# A nanobody against a DUF6894 domain

The surface we covered on this target, a DUF6894 domain-containing protein from Devosia, was part helix, part strand and part loop. Our binder was a nanobody, with the usual three recognition loops, CDR1, CDR2 and CDR3.

The target sequence: MPLFYFDVRDGERLAPDNTGTDLPNASVAREEAARTLSEIAAEEIPRDGPDREFCIIVRDAVGTELFELCLTFHARSF

The starting nanobody: EVQLQASGGGLVQPGGSLRLSCAASGIDINLNRMSWYRQAPGKQREVVATIAIFGTTYYQDSVEGRFTISRDMAKNTVYLQMNSLKPEDTAVYFCNARSIPPYGTQYWGQGTQVTVSS

Predicted starting complex, target first:
């Protein structure tokens, strides 16, 4: 089963994945990244004001960046 | 394999302080939400403090202002500084890690006993 790495970025801050996860293919890796972004948003967005962006960069076993998913939050007061 | 080794508990008088440590191996704490839970006799286990992967902290209302969660990435260790301890803080304290990739994987440490009494 192929190994995928999920680096997490919050603005300029990066948390590199040095462990990796065995997943059947890149499509499943994309689903796991999307689920992870939702969890990060639930933990972080209410605390840091009106604007925030979280990204996950998915890499394969040889280090090739396959895709990036980002979740962007914008809030306005009325 | 993954191990979370909690330590630093003990007997302390009301108003005293303790610092708990949770040394992690087999996982990288920078990719995990790290939490402290506690369980008093006859009660359900409850979350006390959480630190998210980029440092945002959350506290149970009853401990906010008295407890501080922190971490040391170089030592792969999470701490709980407990000040102004009260008898109701008496419990076994557990370290917990929740992995972000893949979603939902959790790891639990052994507990460390904290007893606050005269």
């Amino acid at each position: 089963m192929p190994l995928f790495y999920f680096d997490v970025r919050d603005g300029e801050r990066l948390a590199p994945d040095n462990t990796g996860t065995d997943l059947p293919n890149a499509s499943v890796a994309r689903e796991e990244a999307a689920r992870t972004l939702s969890e990060i948003a639930a933990e972080e967005i209410p605390r840091d004001g009106p604007d925030r962006e979280f990204c996950i960069i998915v890499r394969d076993a040889v280090g090739t960046e396959l895709f990036e998913l980002c979740l962007t939050f914008h809030a306005r007061s009325f | 394999e993954v191990q979370l080794q909690a330590s630093g508990g003990g007997l302390v008088q009301p108003g005293g302080s303790l610092r708990l440590s949770c040394a992690a191996s087999g996982i990288d704490i920078n990719l995990n939400r790290m939490s402290w839970y506690r369980q008093a006799p006859g009660k359900q286990r409850e979350v006390v403090a959480t630190i998210a992967i980029f440092g945002t902290t959350y506290y149970q209302d009853s401990v906010e202002g008295r407890f501080t969660i922190s971490r040391d990435m170089a030592k792969n260790t999470v701490y709980l500084q407990m000040n102004s301890l009260k008898p109701e803080d008496t419990a076994v304290y557990f370290c917990n890690a929740r992995s972000i990739p893949p979603y939902g994987t959790q790891y639990w440490g052994q507990g460390t006993q904290v007893t606050v009494s005269s």

Every structure and outcome here came from computer predictions of the complex, judged at its interface, and none was measured. Numbering runs sequentially along each chain, not by an antibody scheme. All swaps were in the binder, and each trial was built on and compared with the current lead. At first that was the starting nanobody, which could not be placed reliably on the target.

## Around CDR3 and CDR2

We began with Y103S in CDR3, and predicted affinity stayed about level. With tyrosine or with the much smaller serine, the binder's position was uncertain, so there were no contacts to interpret.

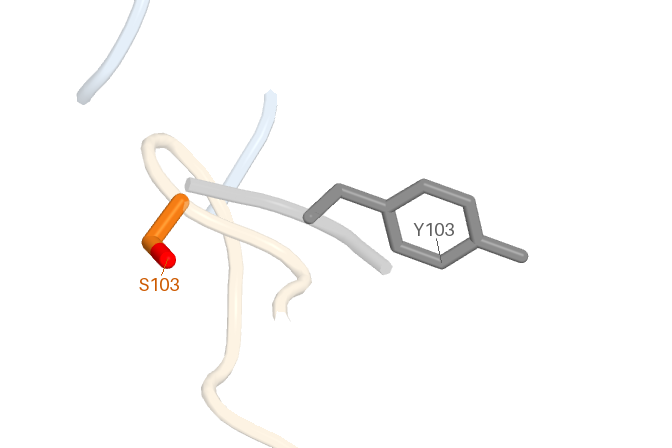
Y103S, with no target residue near enough to draw; close-ups show the old side chain in gray, the new one in orange and target residues in blue. Here and below, any dashes link polar atoms that lie close in one sampled model; some don't hold up in repeat predictions, and the text doesn't count them.

Trial 2 combined L31F, F54M and P101V, one in each loop, and the modelled interface was essentially no better or worse. A pose did emerge, though. The binder's F31 lay against target F6, V8, P16 and D17, and its V101 against target F6 and T21. Its M54 rested on target D10, R13 and A15, with a backbone hydrogen bond to R13. These nonpolar contacts brought no net gain, and the swaps were dropped.

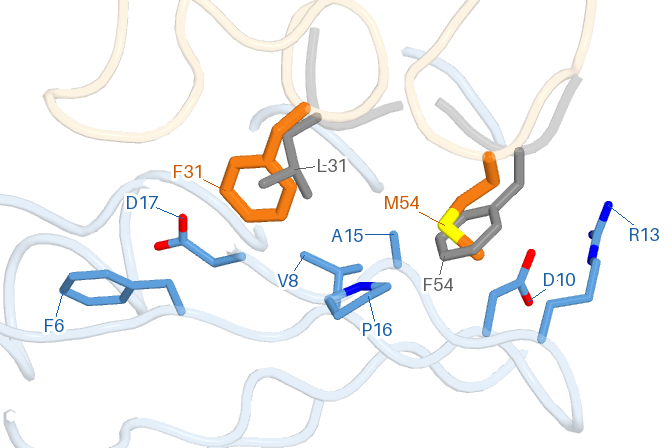
F54M and L31F with target F6, V8, D10, R13, A15, P16 and D17.

N30D with Y58K was predicted to leave the stability of the complex about unchanged. The new aspartate only grazed target A15, and the lysine found no lasting partner, so neither charge had much to work with.

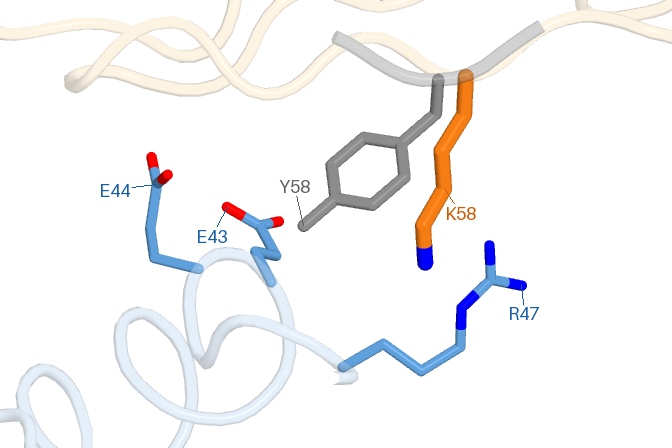
Y58K with target E43, E44 and R47.

Next came F54R and R98M, and predicted affinity fell. One put a charge in place of an aromatic ring, and the other removed a charge from CDR3. With no dependable pose before or after, we could not say which mattered.

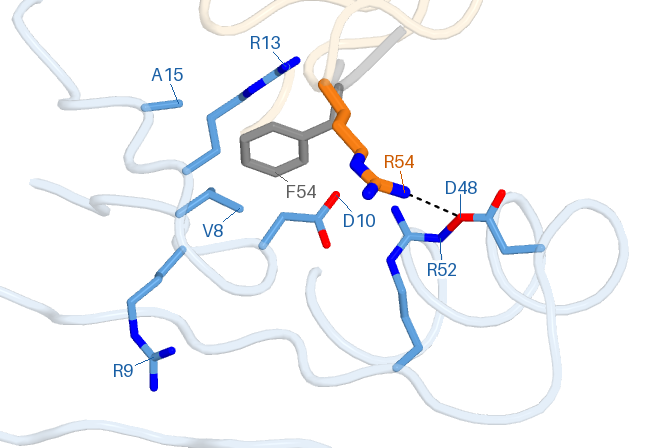
F54R with target V8, R9, D10, R13, A15, D48 and R52.

With T50D and F54Q, the modelled interface deteriorated. Again the placement was unresolved. Both this trial and the previous one made binder position 54 polar, a hint that it preferred a hydrophobic side chain, though each included another swap.

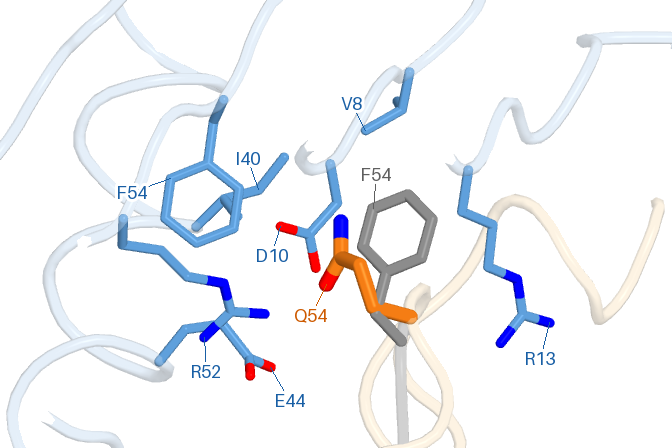
F54Q with target residues including V8, D10, R13, I40 and E44.

Trial 6 paired Y58K with Y103Q and was predicted to stabilize the complex, making it the current lead. The binder now had a defined pose, in which its Q103 hydrogen-bonded to the backbone of target G20, while its K58 again held no consistent contact. Glutamine's amide may have reached where serine could not, but Y103Q was never tried alone.

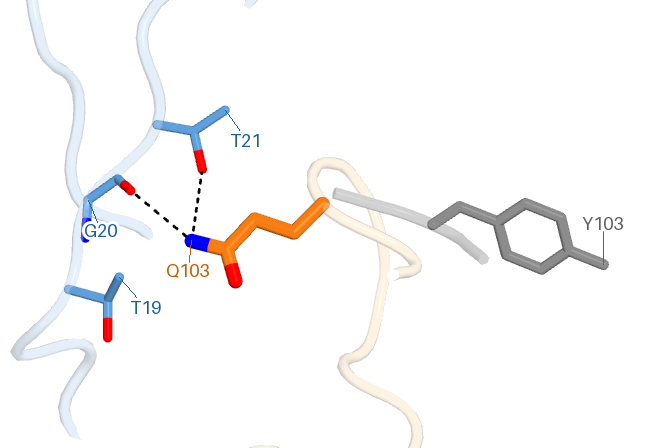
Y103Q with target T19, G20 and T21.

## Along the helical face

When I53K and P101A went in together, predicted affinity fell sharply. In the lead, the binder's I53 had leaned on target I40 and made a backbone hydrogen bond to target E44. Its P101 had touched target E39 and bonded through its backbone to target T36. Afterward the pose could no longer be trusted. A charge beside a hydrophobic residue and the loss of proline's rigidity were both plausible causes.

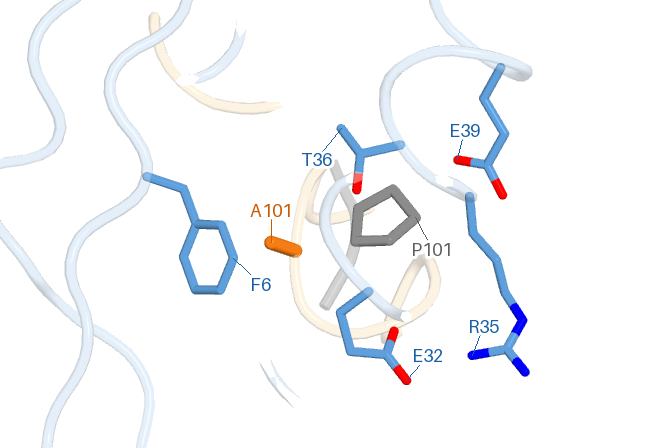
P101A with target F6, E32, R35, T36 and E39.

Trial 8 brought A52L, P101I and Q103R, and the modelled interface improved. The binder's L52 reached target E44 as well as E43, which alanine had already touched. Its I101 settled against target F6 and T36, and the backbone bond to T36 now came from its I100. Its R103 gave up glutamine's bond to target G20 to lie along target R35, T36 and E39, forming a salt bridge with E39.

CDR2 shifted too: binder I53 and F54 lost their backbone bonds to target E44 and gained contact with target V8 and L14, respectively. More nonpolar burial and a complementary charge could both have helped. All three swaps were carried forward in the current lead.

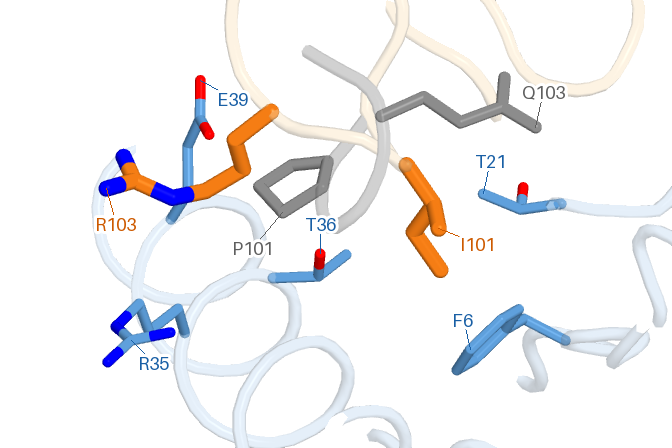
Q103R and P101I with target F6, T21, R35, T36 and E39.

D28S, R33Y and I53G were predicted to destabilize the complex severely. The binder's D28 had only skimmed the target's loop, but its R33 had formed salt bridges with target E39 and E43, and its I53 had sat against target V8 and I40. Tyrosine carries no positive charge and glycine has no side chain, which may explain why the variant had no reliable placement.

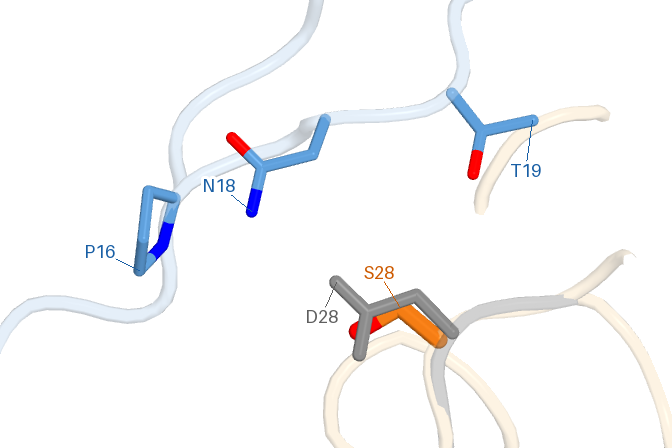
D28S with target P16, N18 and T19.

## Across the strands and adjoining loop

Trial 10 was a single swap, N30E, and predicted affinity fell. The asparagine had hydrogen-bonded to the backbone of target P16, whereas glutamate simply rested against target A15. The binder's F54 also lost touch with target L14. Perhaps the longer, charged side chain fitted poorly and disturbed the packing nearby.

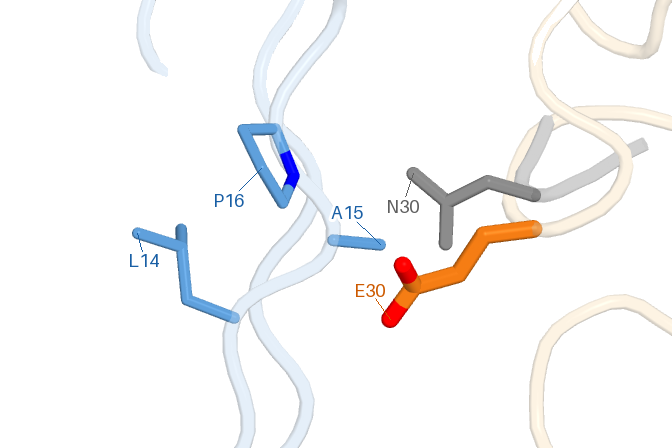
N30E with target L14, A15 and P16.

The modelled interface deteriorated greatly with F54Y and I101G. The binder's F54 had spread across target V8, R9, D10, R13, L14 and A15, with a backbone bond to R13, and its I101 had covered target F6 and T36. No credible pose remained. The added hydroxyl may have been hard to accommodate, or glycine may have left a gap and loosened CDR3.

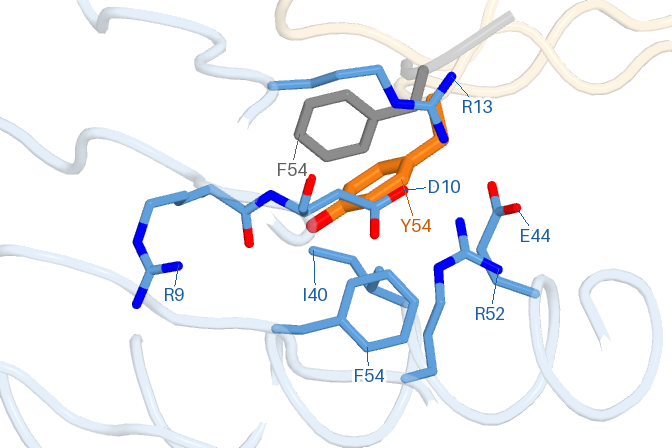
F54Y with target residues including R9, D10, R13, I40 and E44.

Then came L31S, K58Y and I100G, and we saw a large fall in predicted affinity. The binder's L31 had nestled against target V8, A15 and D17, and its I100 had both touched target T36 and bonded to it through the backbone. Its K58 had only brushed target E43. The pose became uncertain, plausibly because two hydrophobic side chains were gone, although the return to tyrosine could have contributed.

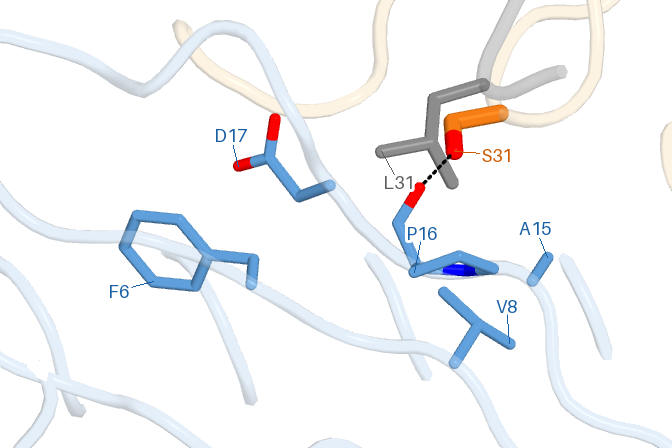
L31S with target F6, V8, A15, P16 and D17.

F54L with R103L was predicted to destabilize the complex. The binder's L54 kept the backbone bond to target R13 and reached the target's own F54, but lost target R9, L14 and A15. Its L103 still touched target R35 and E39 but could form no salt bridge. Leucine apparently fell short as a stand-in for the ring, the charge, or both.

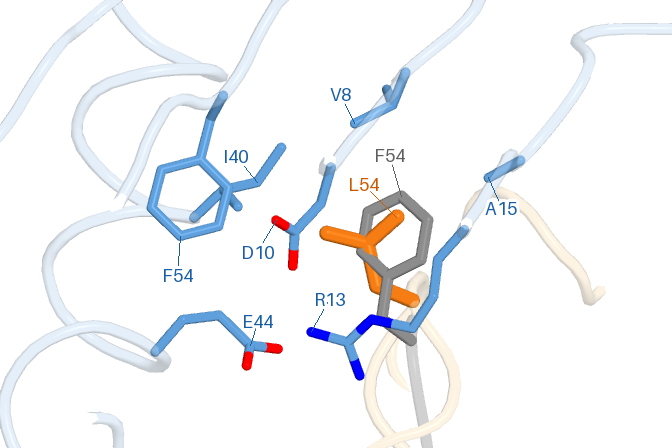
F54L with target residues including V8, D10, R13, A15 and the target's own F54.

After L31P and I101R, the modelled interface deteriorated. Proline held none of leucine's contacts. Arginine stayed against target F6 and gained a salt bridge with target D17, but let go of target T36. Hydrogen bonds from binder N30, F54 and T56 to target P16, R13 and E44, respectively, also vanished. The new charge pair seemingly could not repay those losses.

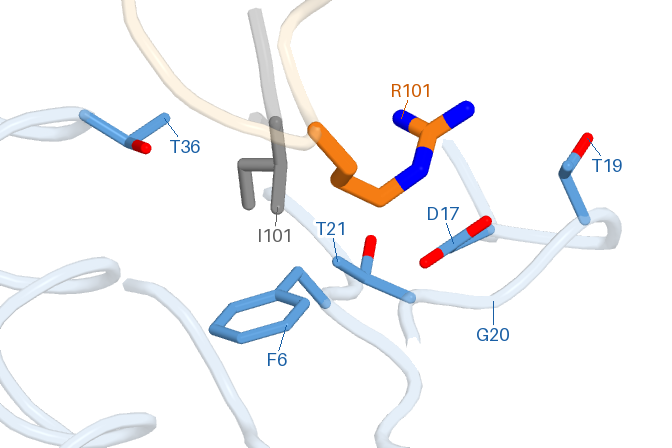
I101R with target F6, D17, T19, G20, T21 and T36.

## Between the helical face and the loop

Trial 15 made I53V and T56V, and predicted affinity fell. The shorter valine at binder position 53 lost target V8 and I40 and only grazed target A15 and E44. Valine at 56 resembled threonine in shape but lacked its hydroxyl, and the hydrogen bond to target E44 disappeared. Farther off, binder R103 lost its salt bridge with target E39, suggesting that the disturbance had spread.

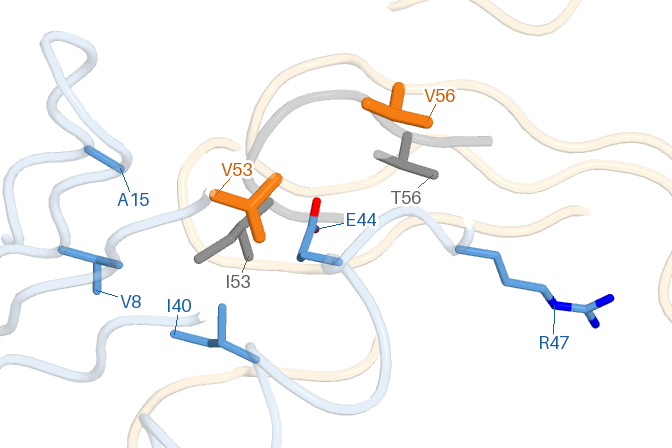
I53V and T56V with target V8, A15, I40, E44 and R47.

I100V, on its own, was predicted to stabilize the complex and became the current lead. Valine kept the backbone bond to target T36 while giving up isoleucine's packing there. The gains appeared elsewhere: binder R98 formed a salt bridge with target E43, and binder R33 pressed against that same glutamate. Removing one methyl group may have let the loops sit more favorably on the helix.

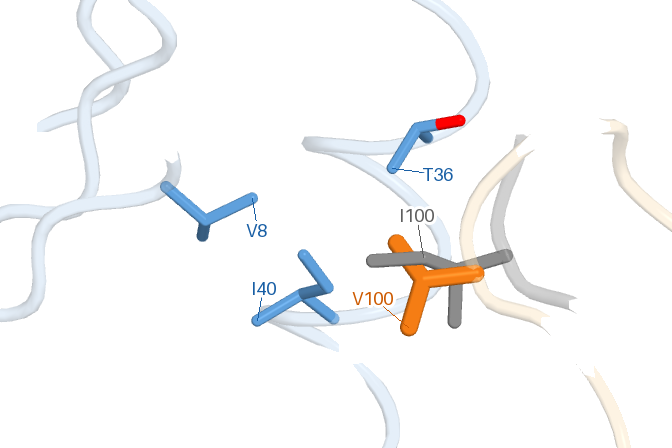
I100V with target V8, T36 and I40.

P102L and R103Y followed, and the modelled interface deteriorated. Leucine made firmer contact with target T21 than proline had. But the binder's R103 had by now been bridging target E32 and E39, despite the like charge of target R35 nearby, and tyrosine kept only the contact with R35. Binder R98 switched its salt bridge from target E43 to E39, and binder I101 lost target T36. As with leucine at 103, the missing charge was a likely cause, though not an isolated one.

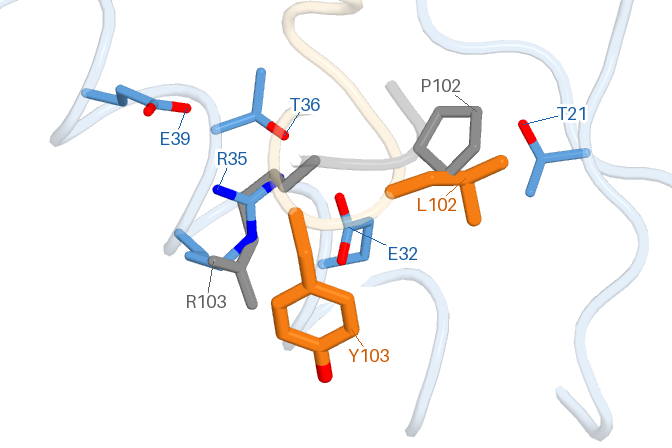
R103Y and P102L with target T21, E32, R35, T36 and E39.

With N30S, predicted affinity hardly moved, and the lead stayed as it was. Serine lost the hydrogen bond to target P16 and only lightly touched target A15 and P16, while binder V100 gained contact with target T36. That bond therefore seemed dispensable, suggesting that glutamate's earlier penalty had more to do with its size or charge.

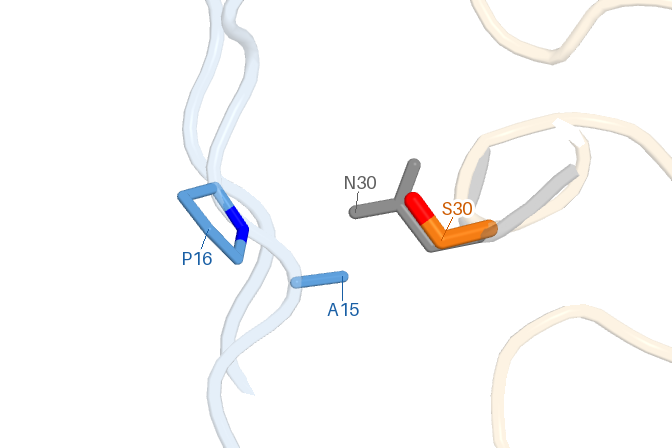
N30S with target A15 and P16.

## The whole interface

The best design came from trial 16 and differed from the start by A52L, Y58K, I100V, P101I and Y103R. Its modelled interface was greatly improved over the starting one, though confidence in that interface was only moderate.

Its sequence: EVQLQASGGGLVQPGGSLRLSCAASGIDINLNRMSWYRQAPGKQREVVATILIFGTTKYQDSVEGRFTISRDMAKNTVYLQMNSLKPEDTAVYFCNARSVIPRGTQYWGQGTQVTVSS

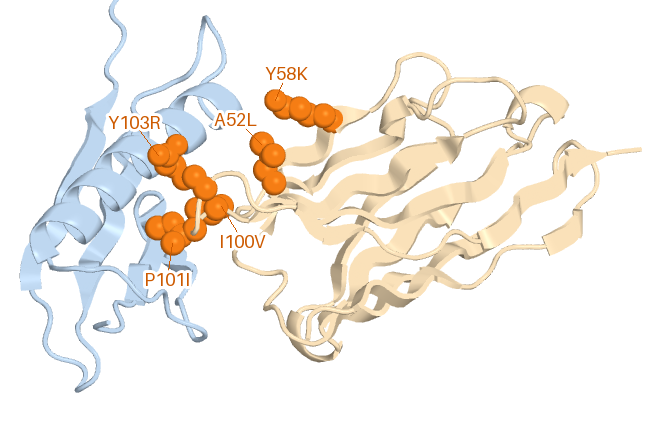
The final complex, with the target in pale blue, the binder in pale orange and side chains that differ from the start as orange spheres.

So what did this target want from a binder? Along the helical face, the predictions favored positive charge: arginines at binder positions 33, 98 and 103, facing target E32, E39 and E43. Binder L52 lay against target E43 and E44, and the hydroxyl of binder T56 bonded to E44.

Over the strands and loop, they favored substantial hydrophobic side chains: binder L31 and I53 at target V8, binder F54 across the stretch around target R13, and binder I101 at target F6, T21 and T36. At binder position 100, valine was preferred to isoleucine, with the backbone still bonded to target T36. Position 30 accepted asparagine or serine.

The predictions argued against glutamate at 30, against glycine or charge at those hydrophobic positions, and against replacing the arginines with neutral residues. Only the preferences at 30 and 100 rested on single swaps in a defined pose; the rest were inferred from contacts and from swaps made together.